# Substitutions at the interface of a minibinder and a MarR-family regulator

The surface this binder covers is mostly helical. It includes a largely nonpolar stretch near the target's C-terminus, part of the preceding helix, and a more polar region where a short loop joins two helices. The target is a MarR-family transcriptional regulator from Clostridia, and the binder is a 63-residue design with three helices.

Target sequence: MKTNFDITKILYSIKHINDLYYNLSTKAADECGITKPEADILAFLYNNPACDTAKDIAKLKGFSKAYVSKAVEPLLDKELIKIYIDKNDRRCQHLKLTEKSKPLVIKLQKMQIEFINKITDGIPKEDIEKYLEVMVGFANNALK

Starting binder: LSLRDYVKLMVFYGDNYLFIYFAFEAWKKENGLSDDEEKEQEYYEEFSKESSKLKKEILKELD

All structures and outcomes described here are computed, and none has been confirmed by experiment. Each variant is made from the baseline, meaning the best design so far, and is compared with it. Substitutions always refer to the binder.

## 1. L9N, L18D, F22A and E45K

With L9N, L18D, F22A and E45K present, predicted binding appears greatly diminished. In the baseline, binder L9 rests against target L132, M135 and V136, binder L18 against target I116, and binder F22 against target K125, I128 and L132. Binder E45 only grazes target Y46.

The variant cannot be placed reliably, so its contacts are unknown. Stripping away so much hydrophobic surface is the likely cause, though no single substitution can be blamed. The starting design remains the baseline.

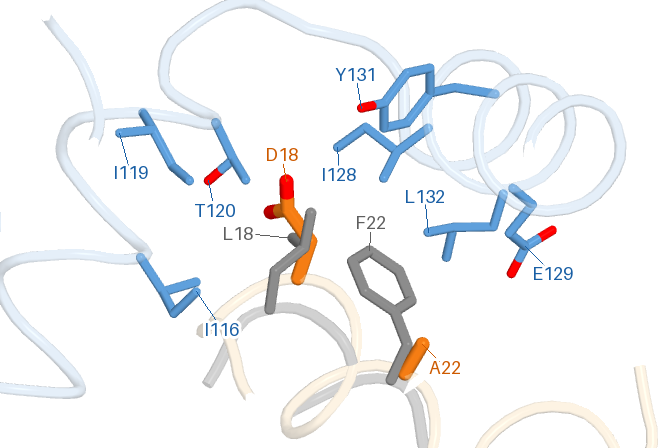
F22A and L18D, laid onto the earlier pose near target I116, I128 and L132, with old side chains gray, new ones orange and target residues blue. In every panel, a dashed line is a polar contact in that particular model; the description keeps to bonds found in a majority of the models.

## 2. I20K and Y44H

Predicted binding after I20K and Y44H is worse than that of the baseline. Binder K20 keeps the isoleucine's contact with target N47 and adds a hydrogen bond to its backbone. Binder H44 hydrogen-bonds to target Y46 and N47 but loses the tyrosine's packing against N47. The added polar contacts may not repay the lost nonpolar surface, and neither substitution is kept.

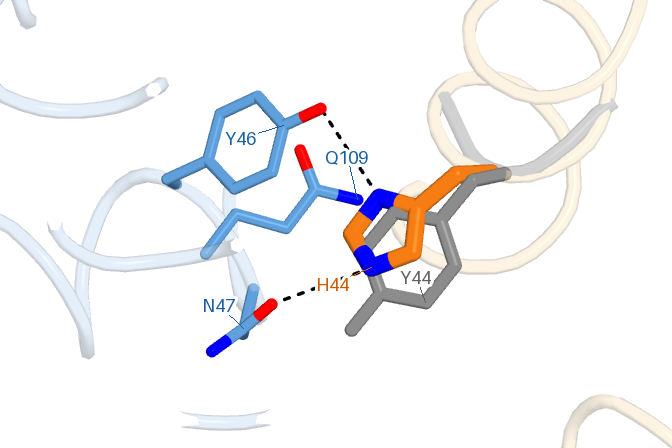
Y44H beside target Y46, N47 and Q109.

## 3. Y17R and K53V

By the model's reckoning, the Y17R and K53V variant is a weaker binder than the baseline. In helix 2, binder R17 still meets target Q112 and I116 and gains a hydrogen bond to Q109. In helix 3, valine nearly loses the lysine's contact with target A50.

Binder D15 also loses its packing with target F44 and L60 and its backbone hydrogen bond to L60. That disturbance may outweigh the new bond, and the pair is dropped.

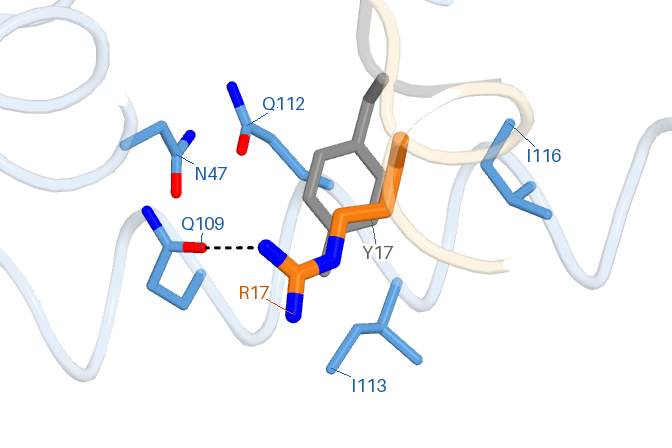
Y17R among target Q109, Q112, I113 and I116.

## 4. K55N

The likely effect of K55N is weaker predicted binding. Binder K55, in helix 3, lies against target N48 and C51 and hydrogen-bonds to N48. The shorter asparagine touches target C51 and L60 but leaves N48, and binder D15 loses its own bond to that residue too. Leaving target N48 without these partners plausibly explains the decline, so the lysine stays.

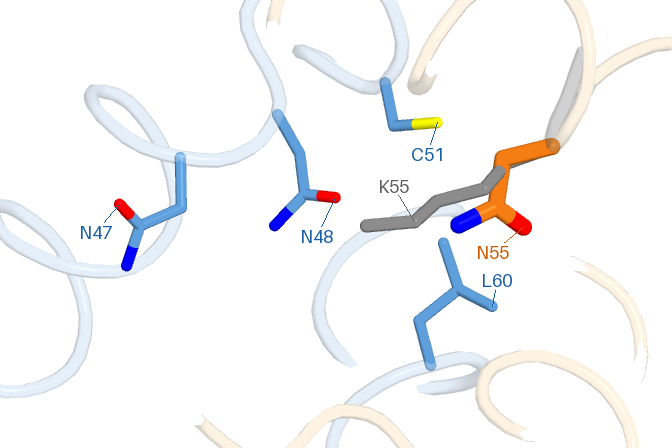
K55N near target N48, C51 and L60.

## 5. Y44K

The sequence containing Y44K is predicted to bind the target more loosely. Lysine retains the tyrosine's contacts with target Y46 and N47, hydrogen bond included, and even reaches P49, so the local contacts do not explain the result.

The pose shifts, however. Some contacts appear elsewhere, while binder D15 loses hydrogen bonds to target N48 and L60. A flexible chain may position the binder less well than a ring does. The baseline stands.

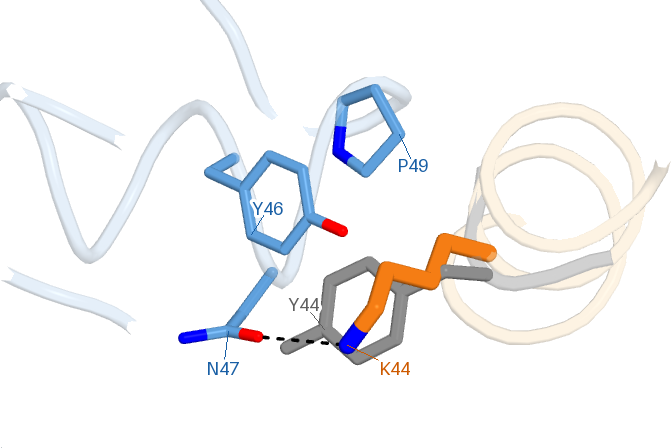
Y44K near target Y46, N47 and P49, with the old binder laid onto the new pose.

## 6. F22Y and S48G

In the presence of F22Y and S48G, modelled binding appears diminished. Binder Y22 meets target K125, I128 and L132 just as phenylalanine does. Binder S48 sits against target P49, whereas glycine only skims N47 and P49. Glycine also tends to destabilize helices, which makes it the likelier culprit, although this pair cannot settle the matter. The variant is set aside.

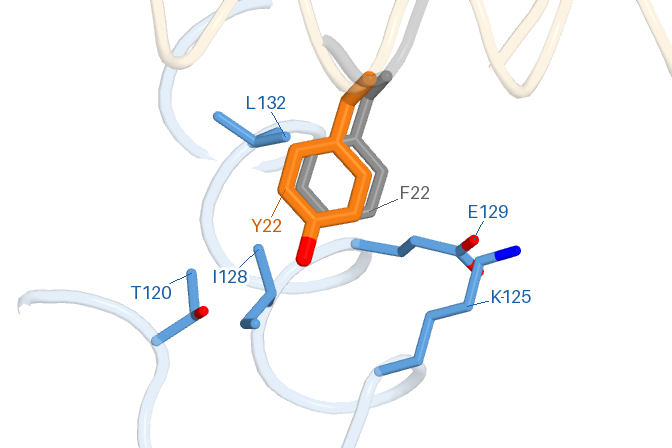
F22Y beside target K125, I128 and L132.

## 7. V11L and E25K

Computed binding after V11L and E25K is on par with that of the baseline. Either side chain at binder position 11 just brushes target L60, and position 25 goes from a marginal contact with target K125 to no consistent contact. Both lie at the rim of the interface, which probably explains why even a charge reversal is tolerated. Neither is carried forward.

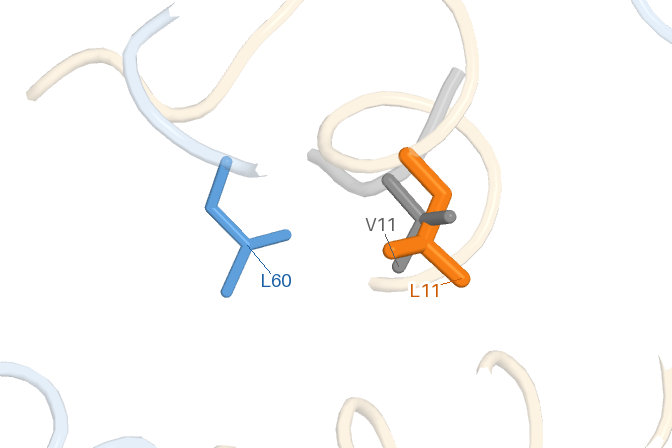
V11L next to target L60.

## 8. D15I, E45S, L59W and D63W

The model rates the variant with D15I, E45S, L59W and D63W a much weaker binder than the baseline. Binder I15, in the loop after helix 1, preserves the backbone hydrogen bonds to target L60 and K61, but its side chain cannot bond to N48. Binder W63 forfeits the salt bridge to target K59.

Binder W59 covers the same target residues as leucine, K59 and L60, and binder S45 gives up only a faint contact. The lost polar pairings are a reasonable explanation, and all four substitutions are discarded.

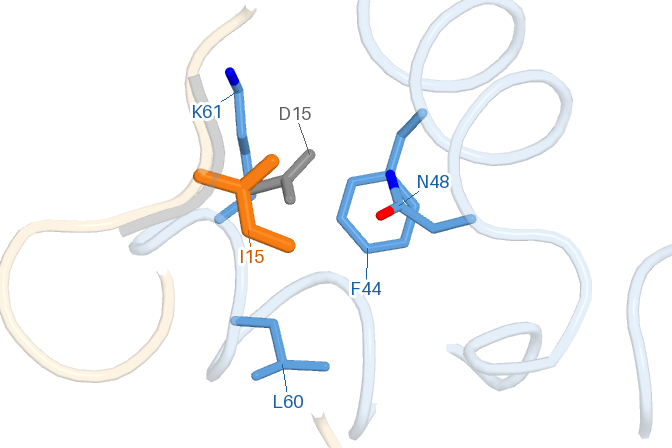
D15I among target F44, N48, L60 and K61.

## 9. Y44L

The expected effect of Y44L is that binding gets much weaker. Leucine loses both the packing and the hydrogen bond with target N47, and it scarcely reaches target Y46. Because this substitution comes alone, it shows that hydrophobicity is not sufficient here in the model. The site seems to need the reach, and perhaps the flat face, that tyrosine supplies. Tyrosine stays.

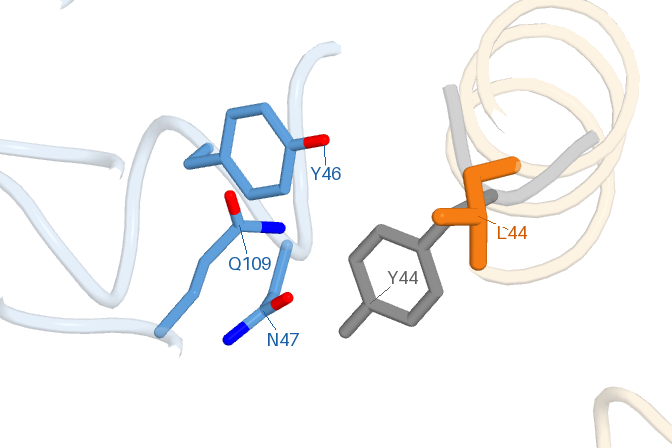
Y44L beside target Y46, N47 and Q109.

## 10. K8L and F22Y

The sequence containing K8L and F22Y is predicted to bind more tightly. Binder K8, in helix 1, has no lasting target contact, whereas leucine settles against target A139 and extends the nonpolar face presented to the C-terminal helix. Nearby, binder D5 gains contact with target V136.

Binder Y22 again keeps the phenylalanine's partners. The contacts therefore point toward K8L, but neither substitution is tested alone. Both enter the new baseline.

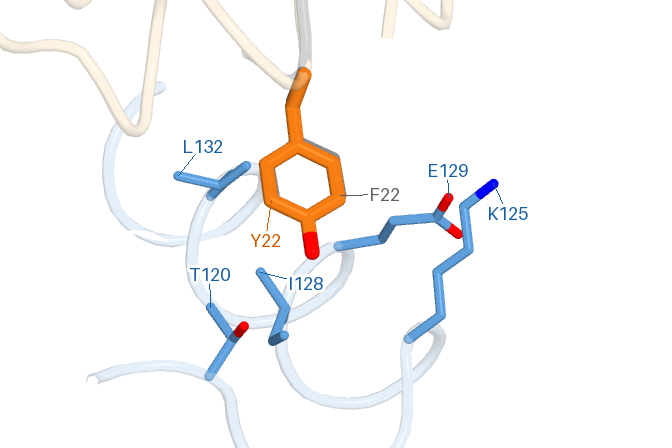
F22Y with target K125, I128, E129 and L132.

## 11. L8M and Y44F

With L8M and Y44F present, predicted binding appears essentially unaffected. Methionine trades the contact with target A139 for a glancing one with L143. Binder F44 cannot form the tyrosine's hydrogen bond to target N47, yet its ring lies against both Y46 and N47. Unless the two changes offset each other, the ring matters more than the hydroxyl. The baseline is unchanged.

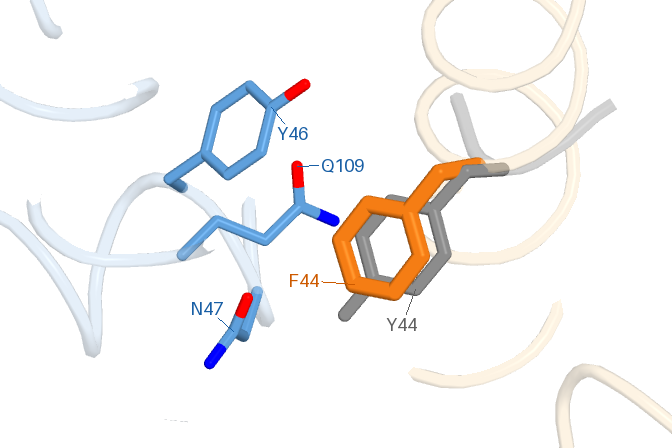
Y44F beside target Y46, N47 and Q109.

## 12. F12I and L59H

Modelled binding after F12I and L59H is worse than that of the baseline. Binder F12 spans target A139, A142 and L143, and the smaller isoleucine misses A142. Binder H59 still meets target K59 and L60 but offers them a more polar surface than leucine does. Either change could weaken the nonpolar fit, and neither is kept.

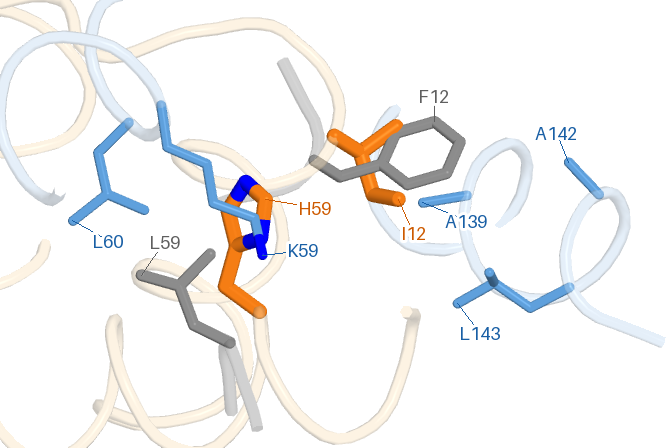
F12I and L59H with target K59, L60, A139, A142 and L143.

## 13. S48A

By the model's reckoning, the S48A variant is a stronger binder than the baseline. Alanine keeps the serine's contact with target P49 and adds N47, while neighbouring binder K49 also comes against target P49.

The serine makes no hydrogen bond to the target, so its hydroxyl is probably dispensable, and alanine favors a helix. This reading also fits the decline seen when glycine occupies the position in variant 6. S48A joins the baseline.

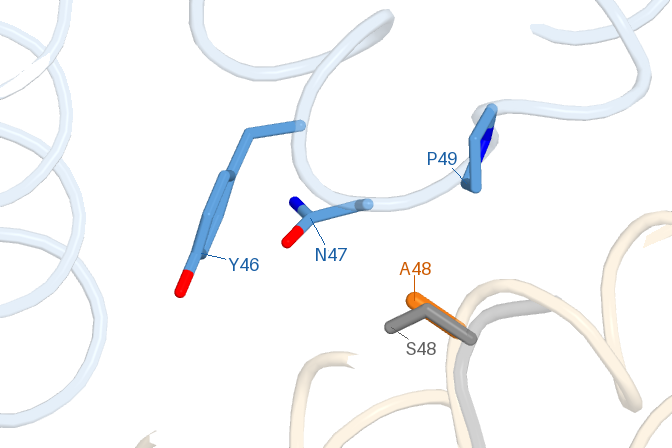
S48A near target Y46, N47 and P49.

## 14. L8K, F12Y, S52T and L62Y

The predicted effect of L8K, F12Y, S52T and L62Y is much weaker binding. Restoring binder K8 removes that position's contact with target A139, and binder Y12 keeps target A139 but loses A142 and L143. Binder Y62 touches target L143 as leucine does.

Binder T52 retains the hydrogen bond to the target A50 backbone and adds contact with P49, but binder A48, K49 and K53 each lose contact in that region. Both a poorer fit of helix 1 and crowding at the target loop may contribute. Nothing is carried forward.

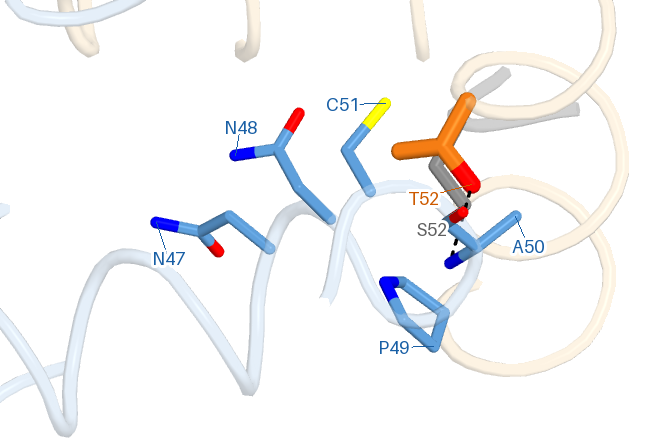
S52T beside target N48, P49 and A50.

## 15. Y17P

The sequence containing Y17P is predicted to bind about as tightly as the baseline. Binder Y17 contacts target Q112, I113 and I116. Proline keeps Q112 and I116 and exchanges I113 for target Y21 and F115, while binder L18 leaves target I116.

Proline is often tolerated near the start of a helix, as it is here in helix 2, because its missing backbone NH is not needed there. Gains and losses seem to balance, and the baseline stands.

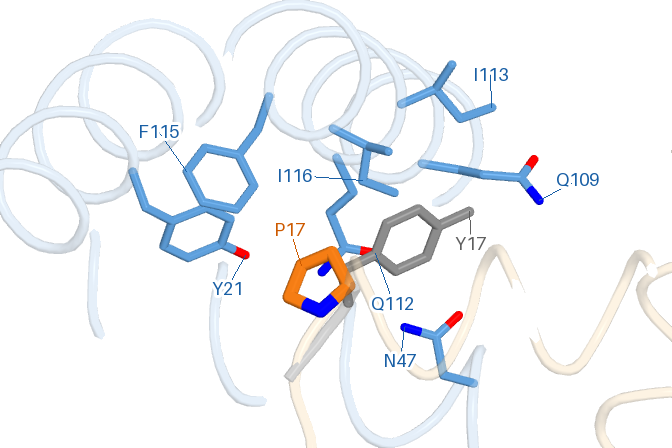
Y17P among target Y21, Q112, F115 and I116.

## 16. D15E, Y17P, Y44F and K55A

In the presence of D15E, Y17P, Y44F and K55A, predicted binding appears enhanced. Binder E15 keeps the aspartate's hydrogen bonds and, being longer, adds a salt bridge to target K61 and packing against N48 and K61. Binder P17 and F44 repeat their earlier contacts, and binder Y21 gains a hydrogen bond to target Q109 and contact with I113.

Binder A55 gives up target N48 and C51, keeping only L60. Unlike in variant 4, binder position 15 still bonds to target N48, which may make the lysine expendable. D15E is a plausible source of the gain but is not isolated. All four enter the baseline.

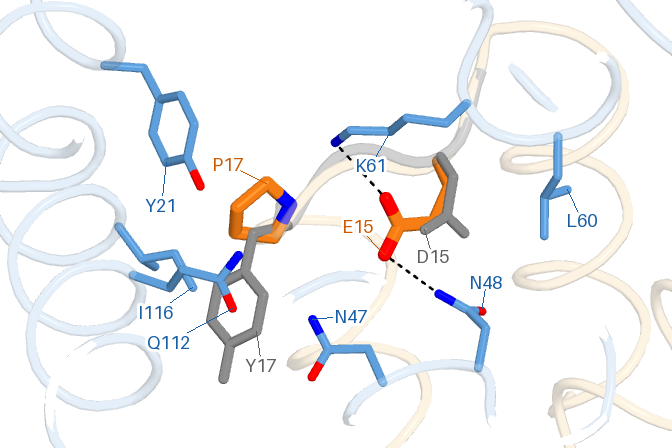
D15E and Y17P with target Y21, N48, L60, K61, Q112 and I116.

## 17. M10L and L59M

Computed binding after M10L and L59M is level with that of the baseline. Binder position 10 remains at the fringe of target L60, and binder M59 covers target K59 and L60 as leucine does. Target L60 gains binder V11 as a neighbour and loses binder A55. These similar nonpolar side chains appear interchangeable, and the baseline is retained.

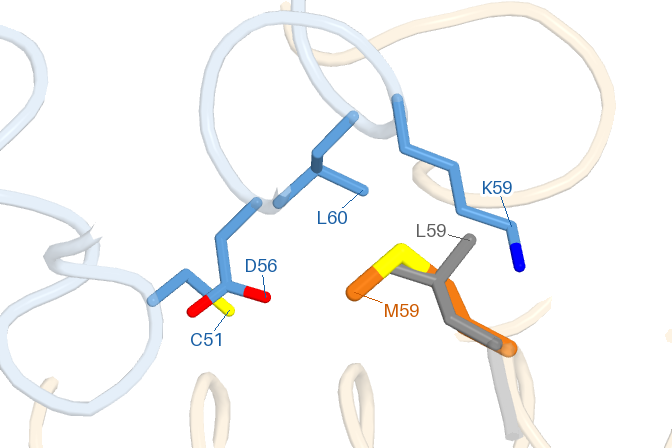
L59M near target C51, D56, K59 and L60.

## 18. Q41W and D63W

The expected effect of Q41W and D63W is that binding gets weaker. Binder Q41 contacts target I106, whereas tryptophan merely brushes target Y46. At the binder's C-terminus, W63 leans on target K59 but cannot replace the aspartate's salt bridges to target K55 and K59. As in variant 8, bulk seems a poor exchange for complementary charge, though D63W is never tested alone. Both are dropped.

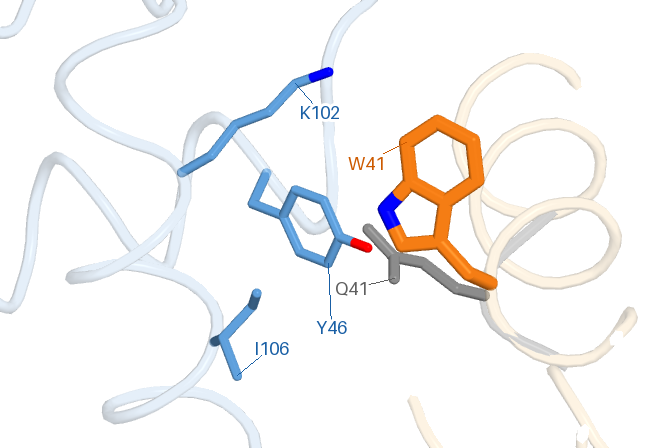
Q41W near target Y46, K102 and I106.

## The final design and what the target favors

The best design is variant 16, which is predicted to bind far better than the start. It carries K8L, D15E, Y17P, F22Y, Y44F, S48A and K55A.

Final binder: LSLRDYVLLMVFYGENPLFIYYAFEAWKKENGLSDDEEKEQEYFEEFAKESSKLAKEILKELD

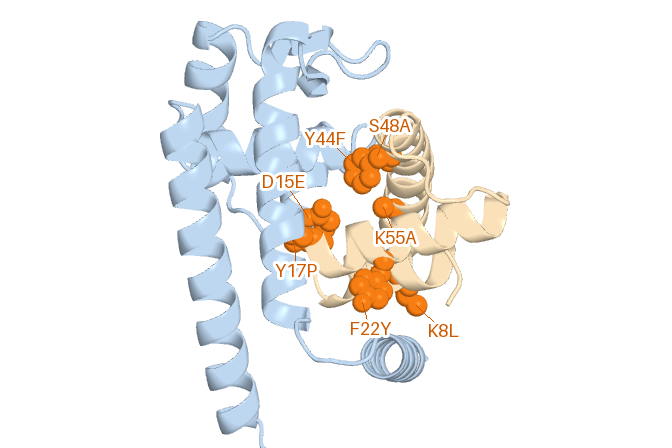
The final complex, with the target pale blue, the binder pale orange and side chains that differ from the start shown as orange spheres.

Along target I128 to L143, the predictions favor a broad hydrophobic face: leucines at binder positions 8 and 9, phenylalanines at 12 and 19, and an aromatic ring at 22, with binder Y13 bonding to the target M135 backbone. Near target Q112 and I116, either tyrosine or proline serves at binder position 17.

Around target Y46 to A50, they favor a close fit of shape, with phenylalanine or tyrosine at binder position 44, alanine at 48 and a hydrogen-bonding serine at 52. Acidic side chains suit the nearby polar surface, where binder E15 pairs with target N48 and K61, and binder D63 with target K55 and K59. Leucine or methionine at binder position 59 covers target L60.

The clearest things to avoid are leucine or lysine at binder position 44 and, at least alongside binder D15, asparagine at 55. With less certainty, since these changes come in groups, the predictions also disfavor shrinking the hydrophobic face or making it polar, placing glycine at binder position 48, and replacing the acids at 15 and 63 with bulky nonpolar side chains.